# Tuning a nanobody against an archaeal DUF1611 protein

The target is a DUF1611 domain-containing protein from a Candidatus Woesearchaeota archaeon: MHPCAPPLFKKKIEEIYLNFLRIFLGMIEHYSFGEFIVDGKRFESNIVLLGKTVKPARYLPGHDLTLEDIKPLVDFEPEVIIIGTGAYGVMKVKDEIKRYVEERGIKLIIAETKKACDKYNELLRKGVKVAAFLHNTC

The starting nanobody (VHH) is: QVKLEESGGGLVQAGGSLRLSCAASGSISRILVIGWFRQAPGKEREFVADILSSGRYTYYADSVKGRFTIYRDNYKNTVYLQMNSLKPEDTAVYYCNAEGYVTLNEYWGQGTQVTVSS

A model of the two together, with the target as the first chain:
Amino acid sequence: MHPCAPPLFKKKIEEIYLNFLRIFLGMIEHYSFGEFIVDGKRFESNIVLLGKTVKPARYLPGHDLTLEDIKPLVDFEPEVIIIGTGAYGVMKVKDEIKRYVEERGIKLIIAETKKACDKYNELLRKGVKVAAFLHNTC
Amino acid sequence: QVKLEESGGGLVQAGGSLRLSCAASGSISRILVIGWFRQAPGKEREFVADILSSGRYTYYADSVKGRFTIYRDNYKNTVYLQMNSLKPEDTAVYYCNAEGYVTLNEYWGQGTQVTVSS
């Protein structure tokens, strides 16, 4: 019963698996109201994405994004910043934040979180250096 | 608003080359990406290539990689699609498309016909 599985077959599977992991790093696998799945992890919070890195982000009690919230994204020096404004677009992005980002030569996208997720995945897949703040709920 | 005008289409024999141009005008400071789609008779519109406004990131459909090159002219706000080694299956109406920021507004040109004869 010793398998006749050749070493090449085992190595090819490992290579496919490792390549699959690299393709999926930072990709948003799921979003619905109150739930993100990224890198196989479930987030019930807002999230920040810096290229292929994801972490939980601050709760926004007033639905207002602040310069402090955006600063880590700006410091990442991406080509594009994406702000997801929630499932229904309730989060507000003040002109001060828009100016802060644009004055630094970074392109800013503001969209409802579902559309923001789709755009983030698209740009990441294209190899664009992208960062995001995604509001999870309203 | 953004206005897109395509040019450079025409009739060419297989193996030949054409260069399409897409001139952008209007509120062009807010363009994120400009690219090309094509639609053959009886088929769905399909992605061909695009380029971010910075010029640094290009992306190609598998069917055109190695044959088509997208690039921009910073002085004319014009994006070009150099199409080499053309095949009859490249025959289609080619549409320029732009996507804007801060909101993701989409803009389309009227299209230019490319016909590749065998």

The site combines target strands (E79, V80, K107 to A111, K129), helical residues (E102, K115, K119, E122, L123, R125, K126) and a short loop (G127, V128). The nanobody's CDR3 lies along the strand around I109, its CDR2 covers the area around E79, K126 and V128, and its CDR1 reaches E102 and K107.

Numbering runs sequentially along each chain and follows no antibody scheme. Nothing here is measured experimentally: all structures and outcomes are computational predictions. Each variant is compared with the working design, meaning the best one so far.

## 1. Y57→L

Y57→L in CDR2 ranks level with the starting design and is not kept. Leucine still rests against target G127 and V128, but it loses tyrosine's contact with target E79, and binder S54 loses its hydrogen bond to the same glutamate. Those two contacts appear dispensable at this stage.

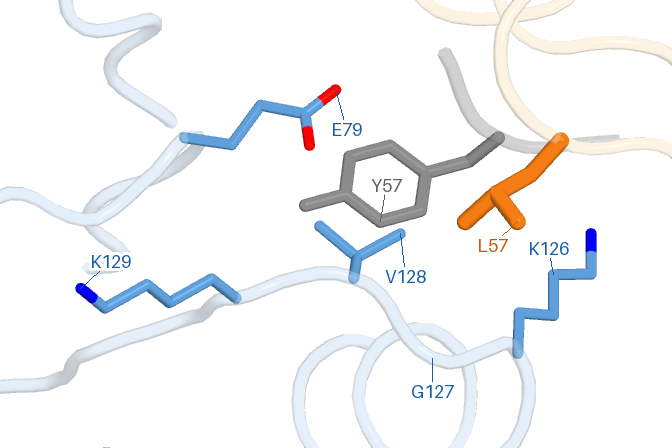
Y57→L near target E79, G127 and V128, with the old side chain in gray, the new one in orange and target residues in blue. Here and below, any dashes link polar atoms that lie close in one sampled model; some don't hold up in repeat predictions, and the text doesn't count them.

## 2. R30→P

In CDR1, R30→P leaves the ranking essentially unchanged, so arginine stays. It forms a salt bridge with target E102, whereas proline makes no lasting contact. The bridge may contribute little, as is common for charge pairs exposed to water.

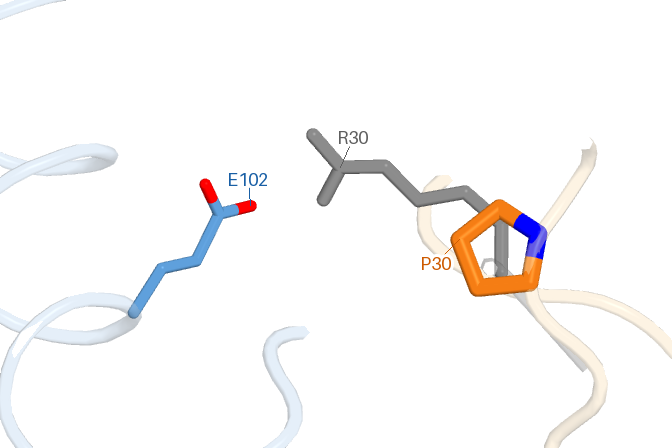
R30→P shown with target E102.

## 3. L52→H

The CDR2 mutation L52→H ranks far lower and is dropped. Leucine sits against target V128, while the histidine variant cannot be placed reliably on the target. A polar ring is probably a poor replacement for an aliphatic group beside that valine.

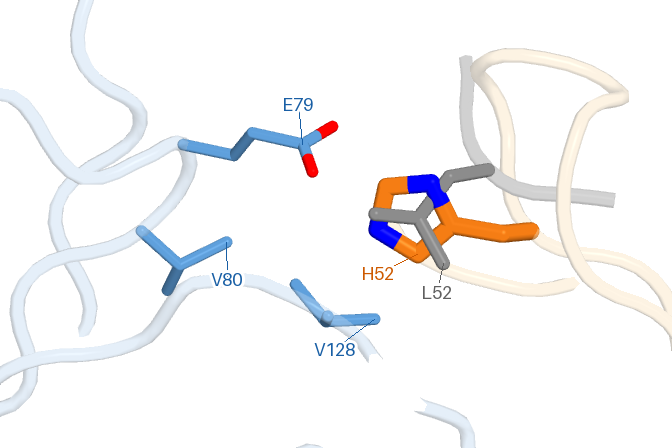
L52→H beside target E79, V80 and V128.

## 4. L104→D

With L104→D in CDR3, the design ranks much lower, and leucine is retained. Leucine nestles among target I109, K115 and K119; with aspartate, the binding arrangement becomes uncertain. Two lysines might seem to invite an acid, but lysine also has a long hydrocarbon stem. Together with I109, those stems likely offer a greasy surface that a short carboxylate cannot use.

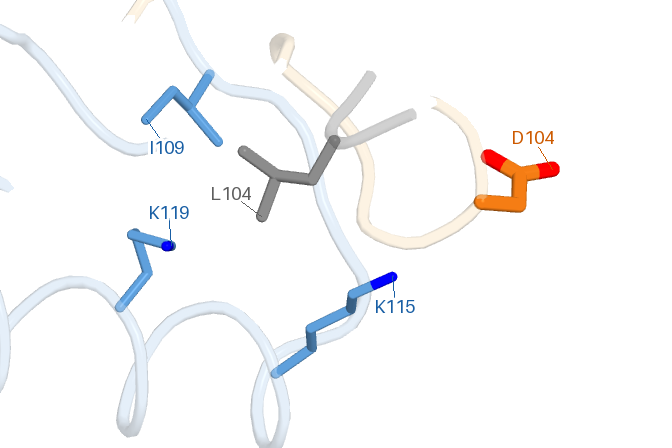
L104→D laid onto the earlier design's pose, with target I109, K115 and K119.

## 5. V33→L

V33→L in CDR1 ranks higher and becomes the working design. Valine has no consistent contact, whereas the longer leucine just reaches target K119, E122, L123 and K126. Filling a little space against this helix plausibly explains the gain, which comes even though binder L52 loses contact with target V128 in this model.

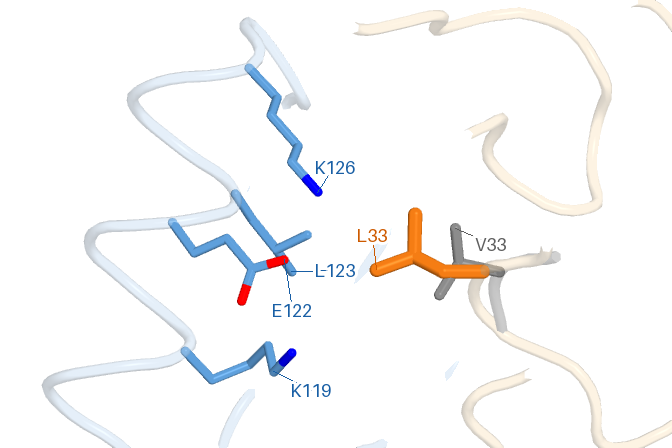
V33→L facing target K119, E122, L123 and K126.

## 6. Y101→F

Removing a CDR3 hydroxyl through Y101→F gives a variant that ranks higher, and it is carried forward. Both rings lie against target K107. The hydroxyl seems unnecessary for that interaction, but the unchanged contact does not explain the improvement.

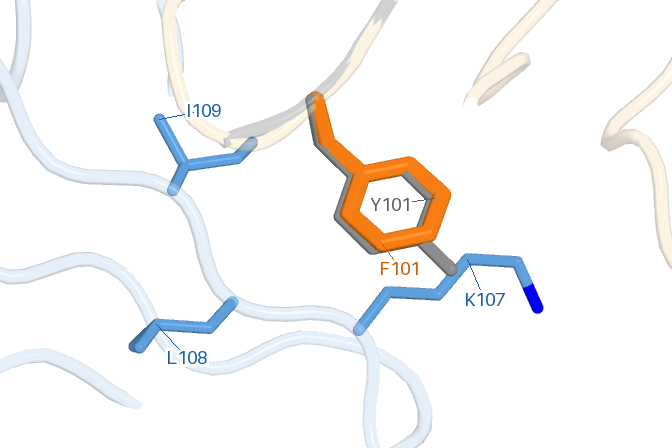
Y101→F alongside target K107, L108 and I109.

## 7. L104→Q

L104→Q in CDR3 ranks far lower than the working design and is discarded. Leucine's fit against target I109, K115 and K119 gives way to a complex with no dependable geometry. Glutamine is neutral and longer than aspartate, so charge or short reach alone cannot account for both results. Loss of hydrophobic packing is the likelier shared cause.

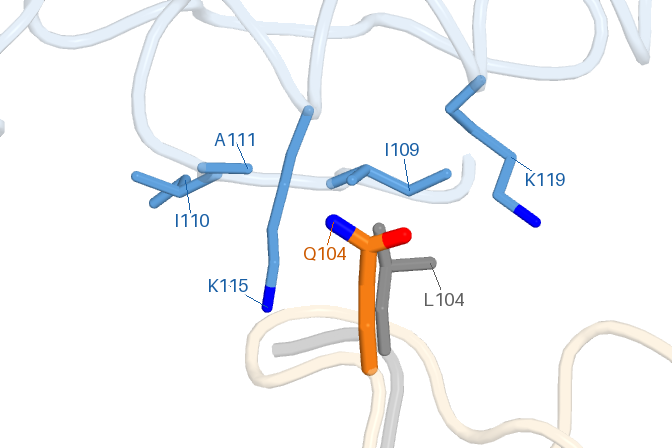
L104→Q among target I109, A111, K115 and K119.

## 8. D50→M

At the start of CDR2, D50→M ranks much lower, so aspartate remains. It sits close to the like charge of target E122 but also forms a salt bridge with target K126. Methionine removes the repulsion and the attraction together, and no trustworthy placement emerges. This suggests that the bridge outweighs the repulsion, although methionine's extra bulk could also matter.

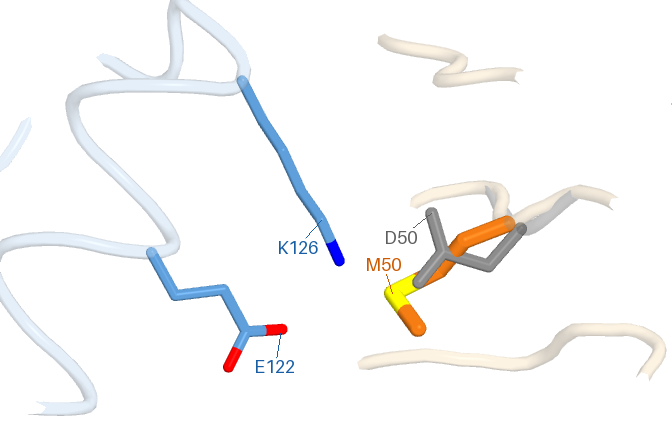
D50→M superimposed on the earlier design's pose, with target E122 and K126.

## 9. V102→P

The variant carrying V102→P in CDR3 ranks higher and takes over as the working design. Valine's side-chain contact with target I110 disappears, while the hydrogen bond between the two backbones survives. Proline has no amide hydrogen to donate, but its carbonyl can still accept one. Its ring may help by holding the loop in a shape suited to that bond.

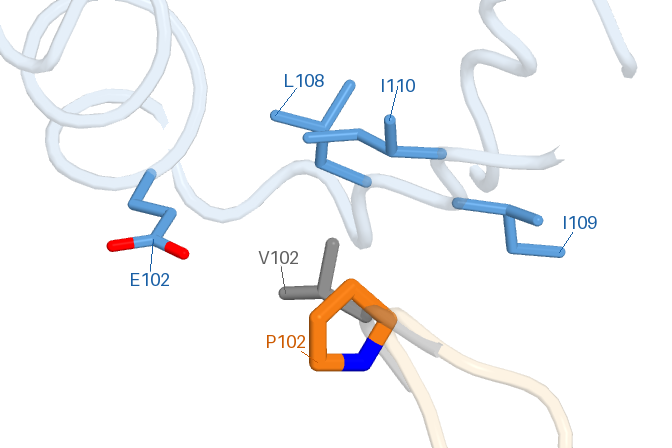
V102→P next to target L108, I109 and I110.

## 10. L52→I

L52→I in CDR2 ranks higher and is adopted. In the current working design leucine touches target E79 and V128, and isoleucine does the same. The difference appears nearby, where binder Y57 gains a hydrogen bond to the backbone of target K129. Isoleucine preserves the aliphatic character that histidine lacks, and its different branching may settle the loop more favorably.

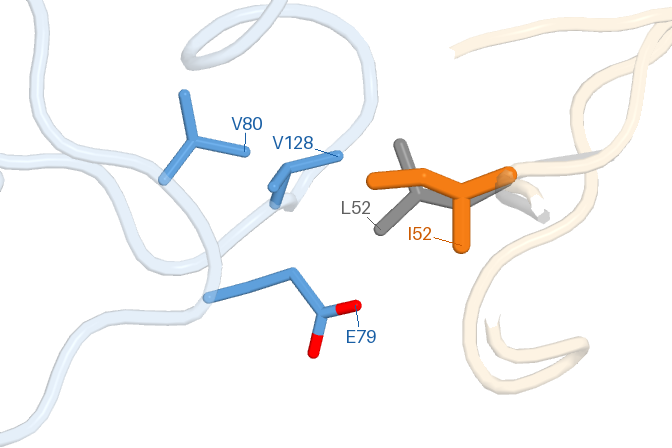
L52→I with target E79, V80 and V128.

## 11. F101→Y

Restoring the CDR3 hydroxyl with F101→Y makes no real difference to the ranking, and phenylalanine stays. Either ring again leans on target K107. Phenylalanine's earlier advantage may therefore depend on the surrounding sequence, and it is weak grounds for thinking that this spot rejects a hydroxyl.

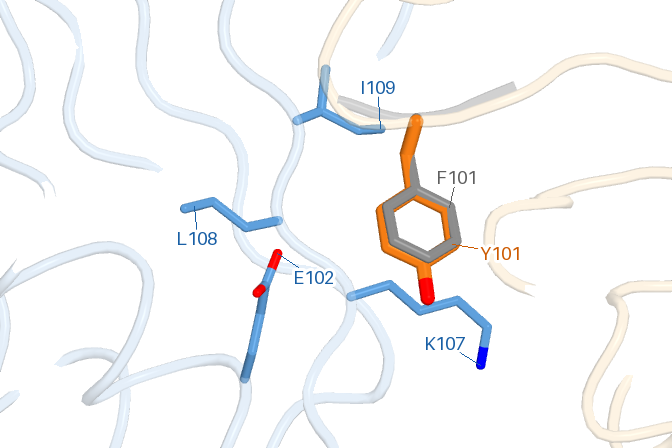
F101→Y near target E102, K107, L108 and I109.

## 12. G100→L

G100→L in CDR3 ranks about even with the working design and is left out. Neither residue maintains contact with the target, so the added hydrophobic group presumably has nothing there to bury itself against.

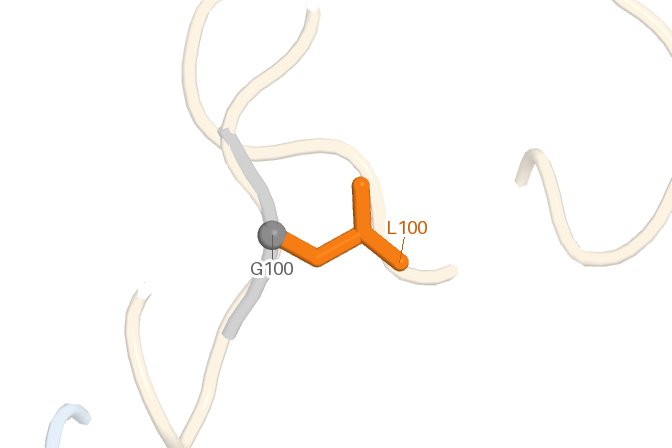
G100→L, with no target residue close enough to be drawn.

## 13. T103→Y

The ranking holds steady with T103→Y in CDR3, so threonine is kept. Threonine only grazes target I110 and K115, while tyrosine lies against I110 and hydrogen bonds to target K98. The fuller contacts bring no evident benefit, perhaps because fixing a large side chain in place and displacing water offset the gain.

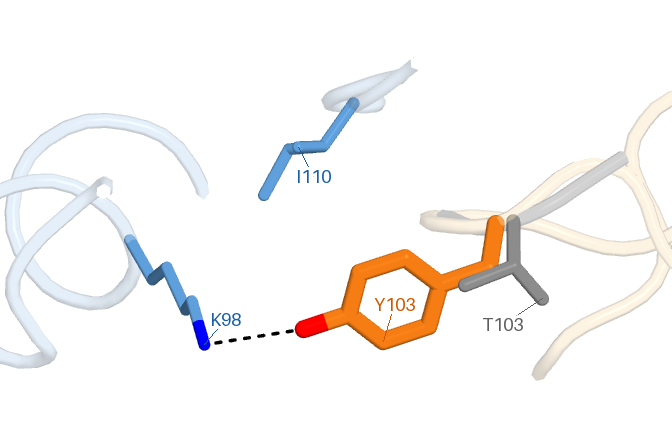
T103→Y beside target K98 and I110.

## 14. Y57→N

Y57→N in CDR2 roughly ties with the working design and is not carried forward. Tyrosine covers target E79, G127 and V128 and bonds to the K129 backbone. Asparagine keeps the V128 contact and bonds to the G127 backbone instead, while binder L32 loses contact with target K107. One hydrogen bond to the target backbone may be standing in for another.

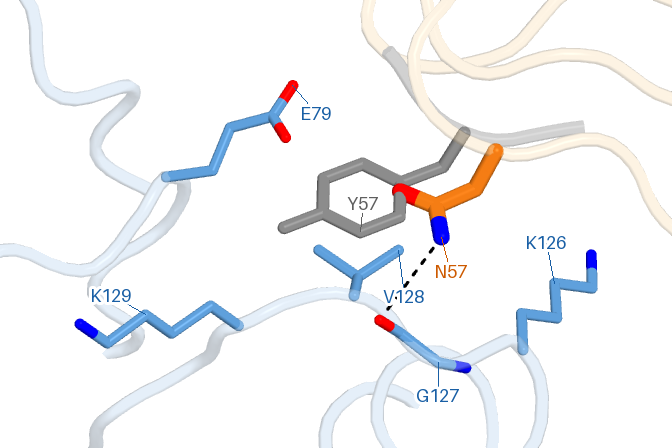
Y57→N shown with target E79, G127, V128 and K129.

## 15. Y57→F

At the same position, Y57→F ranks lower, and tyrosine stays. Phenylalanine still meets target G127 and V128 but loses both the E79 contact and the K129 hydrogen bond. Alongside the asparagine result, this suggests that a polar link to the target backbone is useful. Leucine's neutral result fits too, since it comes from a design that lacks the K129 bond to begin with.

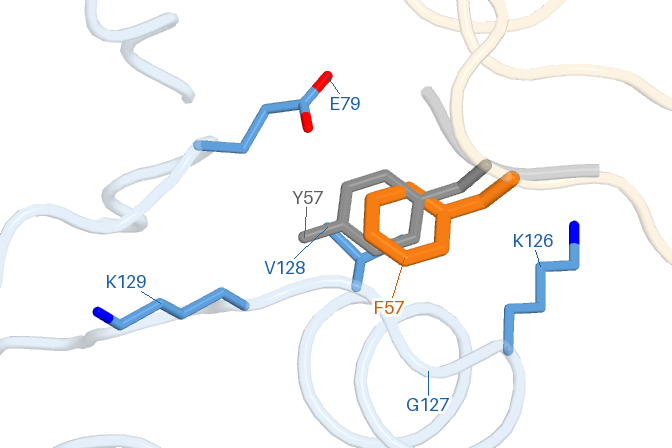
Y57→F near target E79, G127, V128 and K129.

## 16. L33→I

In CDR1, L33→I ranks lower and is set aside. Leucine brushes target K119, E122, L123 and K126, whereas isoleucine reaches only E122 and K126. Like the original valine, isoleucine branches next to the backbone, so leucine's more distant branch probably covers the helix better.

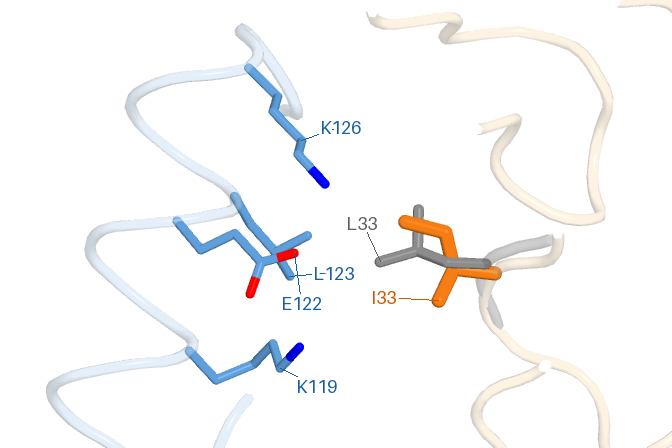
L33→I facing target K119, E122, L123 and K126.

## The resulting design

The best design overall combines V33→L, L52→I, Y101→F and V102→P. It ranks far higher than the start, and its interface is predicted with confidence.

Its sequence is: QVKLEESGGGLVQAGGSLRLSCAASGSISRILLIGWFRQAPGKEREFVADIISSGRYTYYADSVKGRFTIYRDNYKNTVYLQMNSLKPEDTAVYYCNAEGFPTLNEYWGQGTQVTVSS

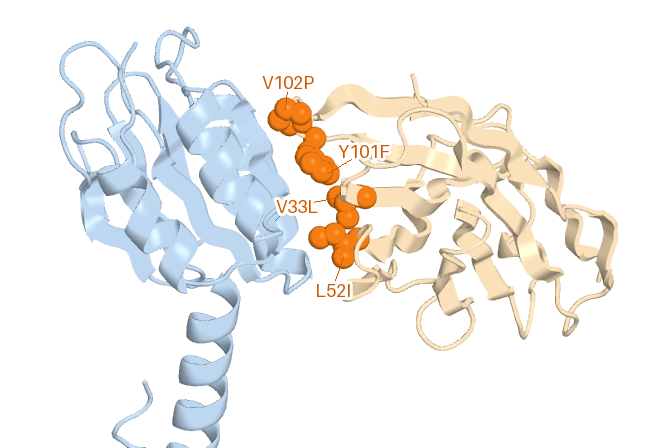
The whole final complex, with the target in pale blue, the binder in pale orange and side chains that differ from the start as orange spheres.

## What this target wants from a binder

The predictions favor aliphatic side chains of the right shape: binder L104 against target I109, K115 and K119, binder I52 against target V128, and binder L33 reaching the helix. They also favor keeping binder D50 paired with target K126, despite the neighboring acid.

Along the target strand, the models prefer proline at binder position 102, bonded to the I110 backbone, and accept either phenylalanine or tyrosine at 101 in the final context. At binder position 57, they favor a side chain that can hydrogen bond to the target backbone. Binder R56 and E99 form salt bridges with target E79 and K119, respectively, though no variant tests their importance.

The changes to avoid for predicted binding are aspartate or glutamine at binder position 104, histidine at 52 and methionine at 50, followed by phenylalanine at 57 and beta-branched residues at 33. Proline at 30 and extra bulk at 100 or 103 are tolerated but offer no predicted gain.